# Designing a minibinder for a DUF3168 domain-containing protein

The target is a DUF3168 domain-containing protein from a Sphingomonadales bacterium.

Target sequence: MMDLQAAFRARLVANTTINSLTGGRVAWGGRPQGTALPAIVLTKAAPGQDWTHGGTDGLIRPWVQFDIWSATYPSGAAIAVAVQSEMQRLTDVTAGGWVFKAPGELVGDQWPGPEDLPGGGTAYRVIQDYRFWAQPA

Starting binder sequence: SEEGPMTALEPLLIATLEFIRERGSFTLRSIRGILRIVAENFDPRNPAERRLAREFLEVVAANYPGLREDAEAEFRRLVELVRRASQ

Co-folded model of the target and the binder:
């Protein structure tokens, strides 16, 4: 059984549209310097979330932020649509020894303008927050 | 193949149409954002973009009347761009 973060990433990259659009560049934590675009950066949307133990059935309710970076706005938007489609599936998804309960809830949806990159150039960002229930399979 | 001079706009439109067909609805903020991005990046010389944008607008009009009303300016802008491109 993977830890929850690894299992969640595995679920996302198993989606062929997300994988194709991002080139598999889906990672927890900050975006590494020099990471190719487009990419998804995953973070805990609120500090202090405890994903090590759940209630009676090991059920937990993660809150995850997707920070979707792209070289063009349409590319980032396409990734955001694919992420929403995956997160809001009507059936439970099992990955990495975890059951992700359907559907995920979109609780944050921000479409900021472009940002200047430290090394020059411009990147676009779409920020989406999801809450969902998960438990060990 | 879709690899020619295409931008990411075609994948955006395809993903959006698939989502609507399978799941039903976007939020107002999301559909307004998509409408705006399509209008700002629309290439009237690209037949795939013309076809997909027309289909997207038809689906929005048929299935999301309240959303169309709430995003009227964005909807009307794209309708006009697609209409002109088809002449």
């Amino acid at each position: 059984m993977m830890d929850l973060q690894a299992a969640f990433r595995a679920r996302l990259v198993a989606n062929t549209t997300i994988n194709s659009l991002t080139g598999g560049r889906v990672a927890w934590g900050g975006r590494p310097q020099g990471t190719a675009l487009p990419a998804i950066v995953l973070t805990k949307a609120a500090p202090g979330q405890d994903w090590t133990h759940g209630g009676t059935d090991g059920l937990i309710r993660p809150w995850v932020q997707f920070d979707i970076w792209s070289a063009t706005y349409p590319s980032g938007a396409a990734i955001a649509v694919a992420v929403q489609s995956e997160m809001q599936r009507l059936t439970d998804v099992t990955a990495g020894g975890w059951v992700f309960k359907a559907p995920g809830e979109l609780v944050g949806d921000q479409w900021p303008g472009p940002e200047d990159l430290p090394g020059g150039g411009t990147a676009y960002r779409v920020i989406q927050d999801y809450r969902f229930w998960a438990q060990p399979a | 193949s879709e690899e020619g001079p295409m931008t990411a706009l075609e994948p955006l439109l395809i993903a959006t149409l698939e989502f609507i067909r399978e799941r039903g609805s976007f939020t107002l903020r999301s559909i307004r954002g998509i409408l705006r991005i399509v209008a700002e990046n629309f290439d009237p010389r690209n037949p795939a973009e013309r076809r997909l944008a027309r289909e997207f607008l038809e689906v929005v009009a048929a299935n999301y009347p309240g959303l169309r009303e709430d995003a009227e300016a964005e909807f009307r802008r794209l309708v006009e761009l697609v209409r002109r491109a088809s002449q």

All structures here are computer models, and their effects on binding are predicted rather than measured.

## Helix 1 and the target's helical face

The first variant changes the binder's Leu12 to glycine. Once Leu12Gly is in the sequence, affinity is predicted to be lower. In the starting design, this helix 1 leucine rests against Ala77 and Ala78 on a target helix. With glycine, the binder cannot be placed on the target with confidence. Alanines leave room for a larger nonpolar partner, so the likely cost is the loss of that cover, perhaps along with some helix stability. The starting sequence remains the working design.

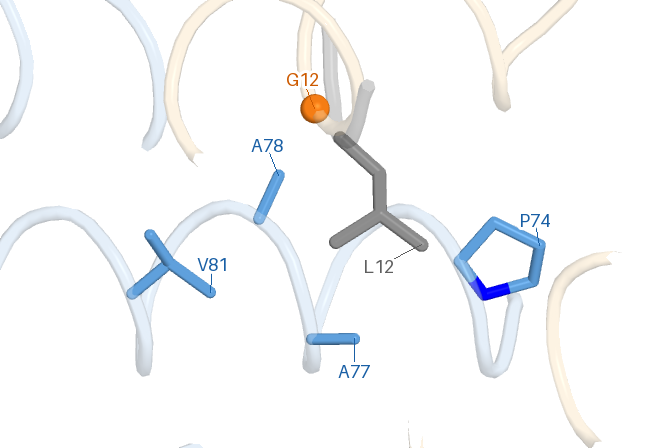
Leu12Gly laid onto the earlier pose near target Pro74, Ala77, Ala78 and Val81, with the old side chain in gray, the new one in orange and target residues in blue. In every panel, a dashed line is a polar contact in that particular model; some don't hold up in repeat predictions, and the text doesn't count them.

The next change, Ala8Asp, lies one turn earlier in helix 1. There is reason to expect that it makes binding to the target much stronger. Ala8 lies against the target's Pro74 and Ser75, whereas Asp8 meets Thr72 in a target loop and forms a hydrogen bond with it. The binder's Leu12 also gains contact with Pro74. A short carboxylate is a natural partner for threonine, and the new bond may anchor this end of the helix. Ala8Asp joins the working design.

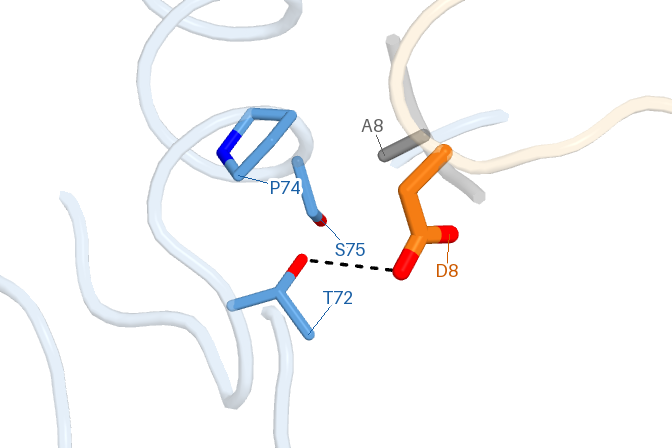
Ala8Asp beside target Thr72, Pro74 and Ser75.

Under Leu12Trp, predicted affinity for the target goes down sharply. The leucine it replaces now touches the target's Pro74, Ala77 and Ala78, while the tryptophan variant has no reliable bound position. A rigid double ring is probably too bulky to fit between the helices, so the working design keeps leucine.

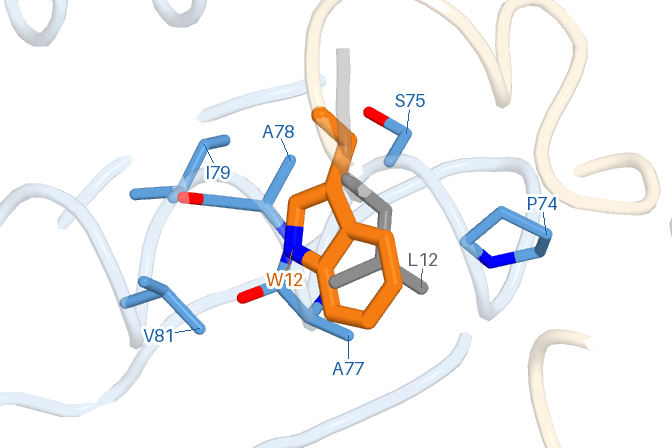
Leu12Trp laid onto the earlier pose, with target Pro74, Ala77, Ala78 and Val81 among the residues shown.

## The surface around Pro74 and Val81

One variant combines Phe26Val, in the loop after the binder's helix 1, with Ile37Asp in helix 2. With both in the sequence, affinity is expected to be much lower. Phe26 normally leans on the target's Val81, and Ile37 sits against Tyr73, Pro74 and Trp111. The variant's placement is too uncertain to assign new contacts. Valine shortens one hydrophobic side chain, and aspartate puts a charge where the other meets a cluster of rings. Either could be responsible, and neither is kept.

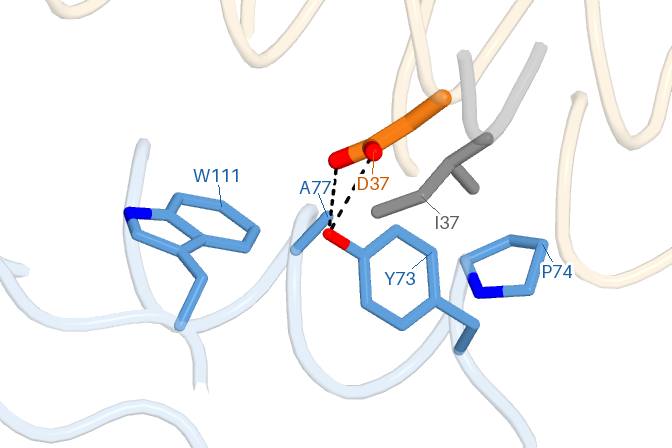
Ile37Asp near target Tyr73, Pro74, Ala77 and Trp111.

There is reason to expect that Asp8Gln, back in the binder's helix 1, makes binding weaker. Glutamine gives up the hydrogen bond to the target's Thr72 and lies against Pro74 instead. The binder's Pro11 also loses touch with target Leu21, and Leu12 with Pro74. Both alanine and glutamine at position 8 contact Pro74 without bonding to Thr72, which suggests that aspartate's particular reach and charge matter more than polarity alone. Asp8 stays.

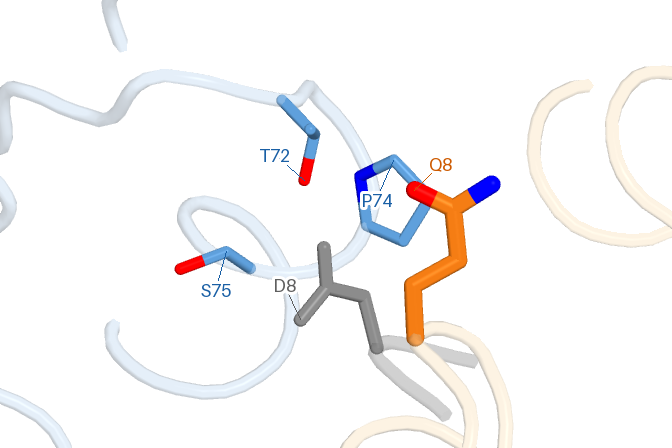
Asp8Gln beside target Thr72, Pro74 and Ser75.

Under Asn41Leu, in the binder's helix 2, modelled affinity goes down steeply. Asn41 rests against the target's Pro74, but with leucine the model settles on no dependable arrangement. A nonpolar side chain might seem a good match for a proline ring, and the contacts do not explain the loss. The change is dropped.

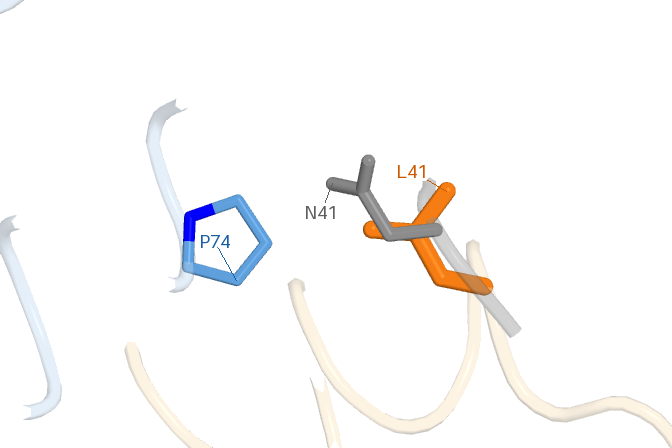
Asn41Leu next to target Pro74.

Once Leu12Lys is in the binder's sequence, affinity is predicted to be far lower. Leucine's fit against the target's Pro74, Ala77 and Ala78 gives way to a complex that cannot be modelled with confidence. Lysine has a long hydrocarbon stem, but it ends in a charge that these nonpolar residues cannot compensate. That mismatch is a plausible cause, and the working design is unchanged.

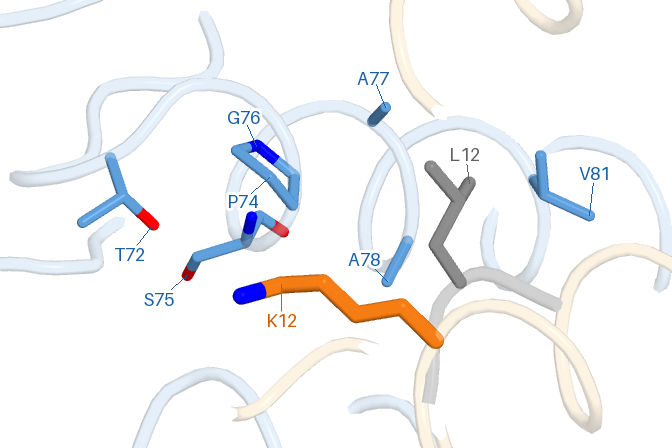
Leu12Lys laid onto the earlier pose, with target Pro74, Ala77, Ala78 and Val81 among the surrounding residues.

There is reason to expect that Asn41Gln makes binding to the target weaker. Like asparagine, the glutamine touches target Pro74, and the binder's Phe19 even picks up a contact with Val81, so the contacts give no clear reason for the decline. Taken with the leucine variant, the result suggests that this position favors an amide on a short stem. Asn41 is retained.

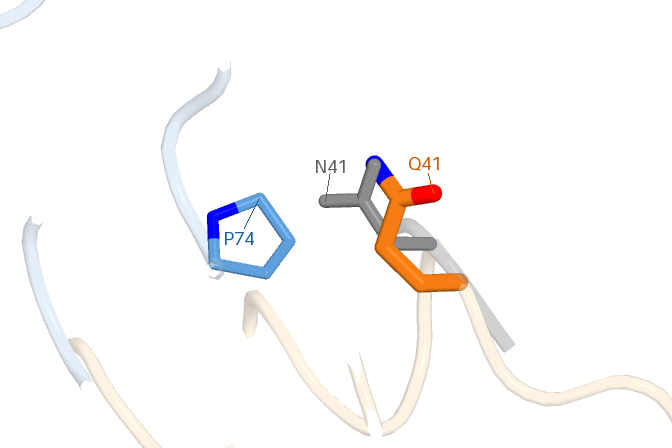
Asn41Gln next to target Pro74.

## Asp109 and the length of the target helix

Ser30Pro and Ile34Val come together in the binder's helix 2. Under this pair, predicted affinity goes down a long way. Ser30 hydrogen-bonds to Asp109 on a target strand, whereas Pro30 loses that bond and only grazes Gln84. Ile34 has light contact with the target's Val81 and Trp111, and the shorter valine keeps only the brush with Val81. Proline lacks a hydroxyl and can distort a helix, which makes it a reasonable suspect, but the variant does not separate the two changes. Both are set aside.

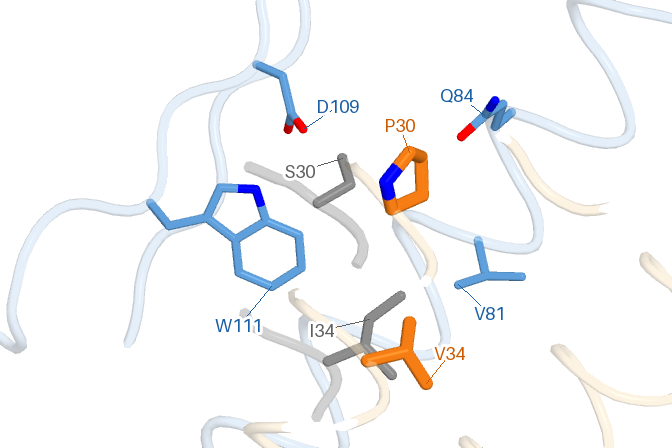
Ser30Pro and Ile34Val with target Val81, Gln84, Asp109 and Trp111.

Once Leu12Ile is in helix 1, affinity is expected to be much lower. The leucine's contacts with target Pro74, Ala77 and Ala78 again give way to an uncertain binding mode. Isoleucine has the same volume and a similar hydrophobicity, but it branches closer to the backbone and is somewhat less suited to a helix. Together with glycine, tryptophan and lysine, it suggests that the site depends on leucine's shape as well as its nonpolar character. Leu12 stays.

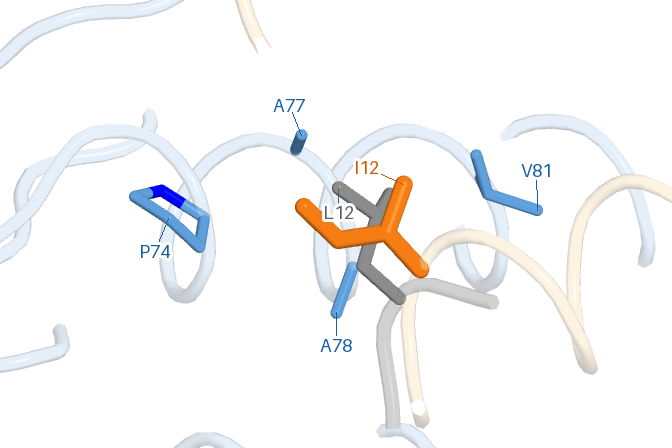
Leu12Ile near target Pro74, Ala77, Ala78 and Val81.

There is reason to expect that Phe19Met, farther along the binder's helix 1, makes binding much weaker. Both side chains lie against the target's Gln84 and Ser85, and the binder's Arg23 gains a contact with Gln88. At the other end of the helix, however, Asp8 sits less closely against Thr72 and Leu12 loses Pro74. A flat, rigid ring may hold the helix in position better than a flexible methionine does. The working design keeps Phe19.

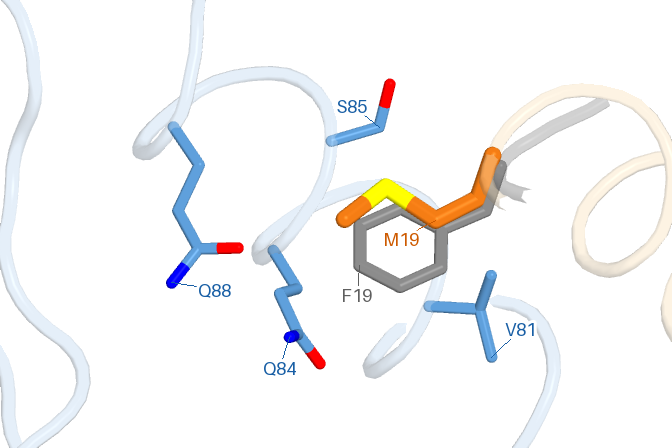
Phe19Met beside target Val81, Gln84, Ser85 and Gln88.

Under Pro11Ile, also in helix 1, predicted affinity for the target goes up substantially. Pro11 rests against target Leu21, while Ile11 only skims Leu21 and Ala78. The binder's Phe19 gains contact with Val81, and Asp8 loses some packing against Thr72 but retains its hydrogen bond. These modest shifts hardly account for so large a gain. One possibility is that replacing proline restores a backbone hydrogen bond and gives a more regular helix to present Leu12 and Phe19. Pro11Ile is carried forward alongside Ala8Asp.

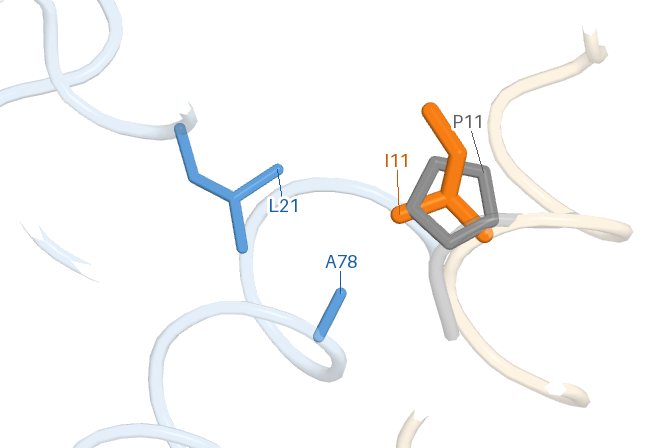
Pro11Ile near target Leu21 and Ala78.

## Trp111 and the edges of the interface

The next variant pairs Gly33His in the binder's helix 2 with Gly66Asn in a later loop. Once both are in the sequence, affinity is predicted to be higher. Gly33 makes no consistent contact with the target, whereas His33 lies against Trp111 in a target loop. Position 66 has no lasting target contact as either glycine or asparagine. A side chain at position 33 could cover part of the tryptophan ring and steady the helix, but an indirect effect of Asn66 cannot be excluded. Both changes enter the working design.

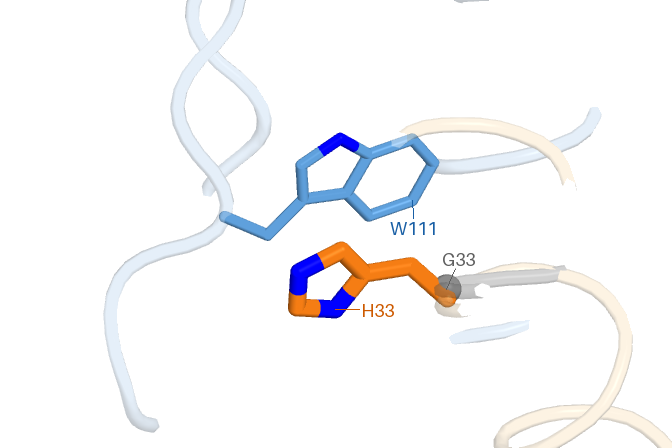
Gly33His beside target Trp111.

There is reason to expect that Ala15Leu in helix 1, combined with His33Gln in helix 2, makes binding neither stronger nor weaker. Ala15 touches the target's Val81, and the larger leucine reaches Thr17 and Ala78 instead. Gln33 maintains the contact with Trp111, and the binder's Asp8 adds one with Ser75. Both positions appear to have some latitude, although a gain at one could mask a loss at the other. The working design keeps Ala15 and His33.

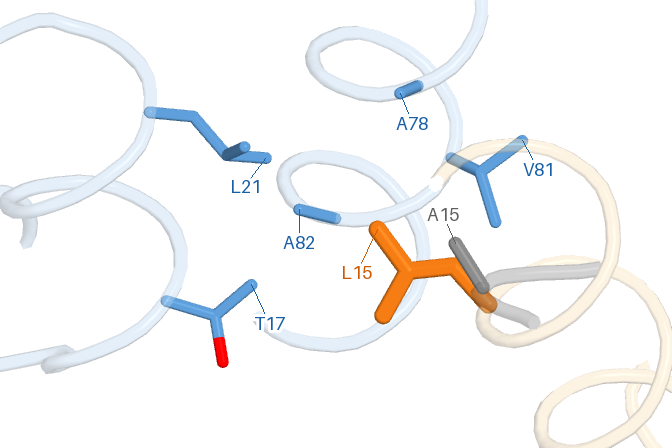
Ala15Leu with target Thr17, Leu21, Ala78, Val81 and Ala82.

Under His33Ala alone, modelled affinity holds roughly steady. Alanine still touches the target's Trp111, and the binder's Ser30 now both contacts that residue and hydrogen-bonds to it. The histidine ring therefore seems dispensable. If position 33 contributes to the earlier gain, a methyl group in place of glycine's hydrogen may be enough, perhaps helped by Ser30. With no clear advantage for alanine, His33 remains.

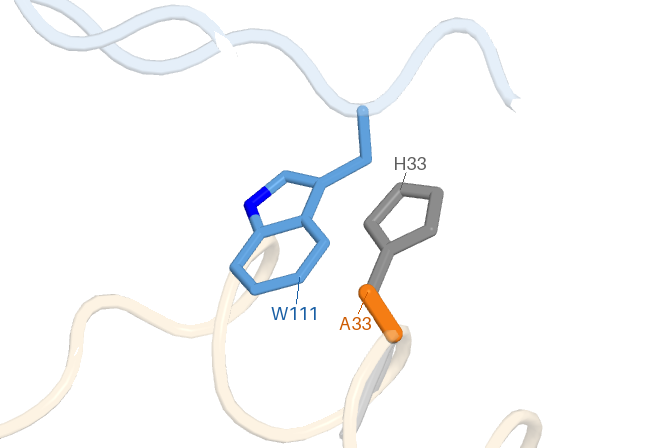
His33Ala beside target Trp111.

Once Ser25Pro is in the loop between the binder's helices 1 and 2, affinity is predicted to be essentially unchanged. Ser25 forms a backbone hydrogen bond with the target's Gln84, while Pro25 lacks that bond and rests against Leu90. The binder's Arg23 gains a hydrogen bond to the backbone of target Ser85, but also comes close to the like-charged Arg89. The binder's Arg29 loses its packing against Asp109. These gains and losses may roughly cancel, and the change is not adopted.

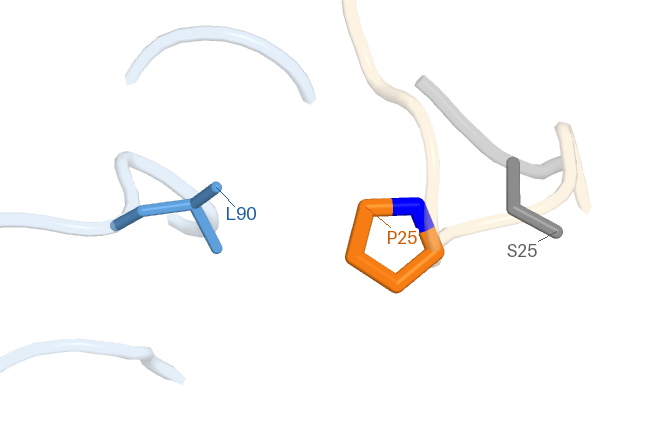
Ser25Pro near target Leu90, with the earlier binder laid onto the new pose.

There is reason to expect that Leu9Tyr, in the binder's helix 1, makes binding weaker. Leu9 sits snugly against the target's Pro74, but tyrosine makes only glancing contact with it. A new contact between the binder's Asp8 and target Ser75 evidently does not compensate. The longer, flatter side chain probably cannot tuck against the proline as leucine does, so Leu9 stays.

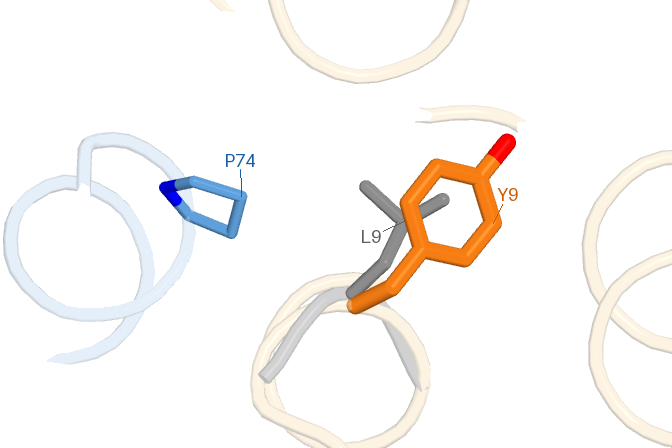
Leu9Tyr next to target Pro74.

Under Ser30Thr, in the binder's helix 2, predicted affinity stays about level. Threonine preserves the hydrogen bond to the target's Asp109. Elsewhere, the binder's Asp8 gains contact with Ser75, and Ser25 loses its backbone bond to Gln84. Serine and threonine both offer a hydroxyl to the carboxylate, which would explain their similar results and fits the decline of the variant containing Pro30. The working design keeps serine.

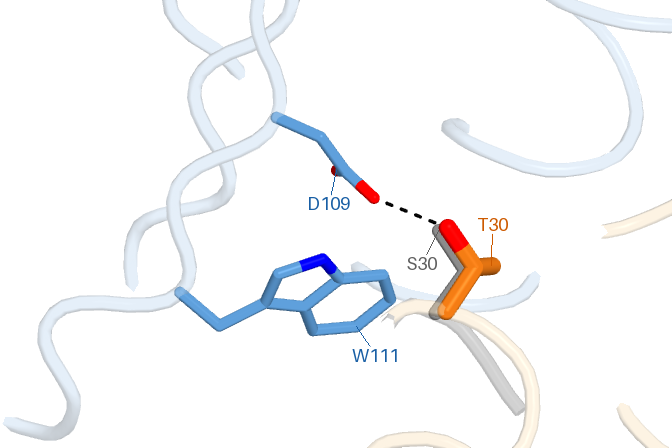
Ser30Thr with target Asp109 and Trp111.

## The binder and its site as a whole

The best design carries Ala8Asp, Pro11Ile, Gly33His and Gly66Asn. Its interface is modelled with confidence, and it is predicted to bind much more strongly than the starting design.

Final binder sequence: SEEGPMTDLEILLIATLEFIRERGSFTLRSIRHILRIVAENFDPRNPAERRLAREFLEVVAANYPNLREDAEAEFRRLVELVRRASQ

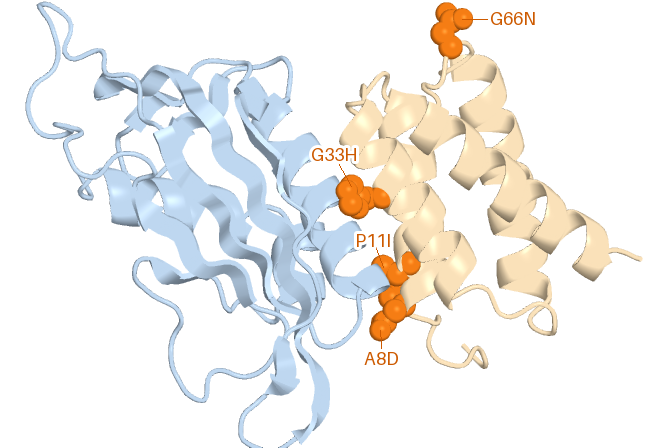
The final complex, with the target in pale blue, the binder in pale orange and side chains that differ from the start as orange spheres.

The predictions favor a binder that lays closely fitted nonpolar side chains along the target helix from Pro74 to Ser85. Leu12, over Pro74, Ala77 and Ala78, resists every replacement tried. Leucine is also preferred to tyrosine at binder position 9, and phenylalanine to methionine at position 19, where it meets Val81, Gln84 and Ser85. The binder's Ala15 and Phe26 add cover over Val81, and Ile37 spans Tyr73, Pro74 and Trp111, though none of these three is tested alone.

Around that patch, the predictions favor short polar side chains: aspartate at binder position 8 for the target's Thr72, serine or threonine at position 30 for Asp109, and asparagine at position 41 beside Pro74. The binder's Arg29 also bonds to the backbone of Asp109 and lies against Trp111. Position 33 accepts histidine or alanine against Trp111, and glutamine alongside Leu15, while position 25 tolerates proline.

The models argue against proline at binder position 11, where isoleucine does much better, and against bulk, charge, early branching or a missing side chain at position 12. They also disfavor lengthening Asp8 or Asn41 to glutamine, placing leucine at position 41, and the pairs Phe26Val with Ile37Asp and Ser30Pro with Ile34Val.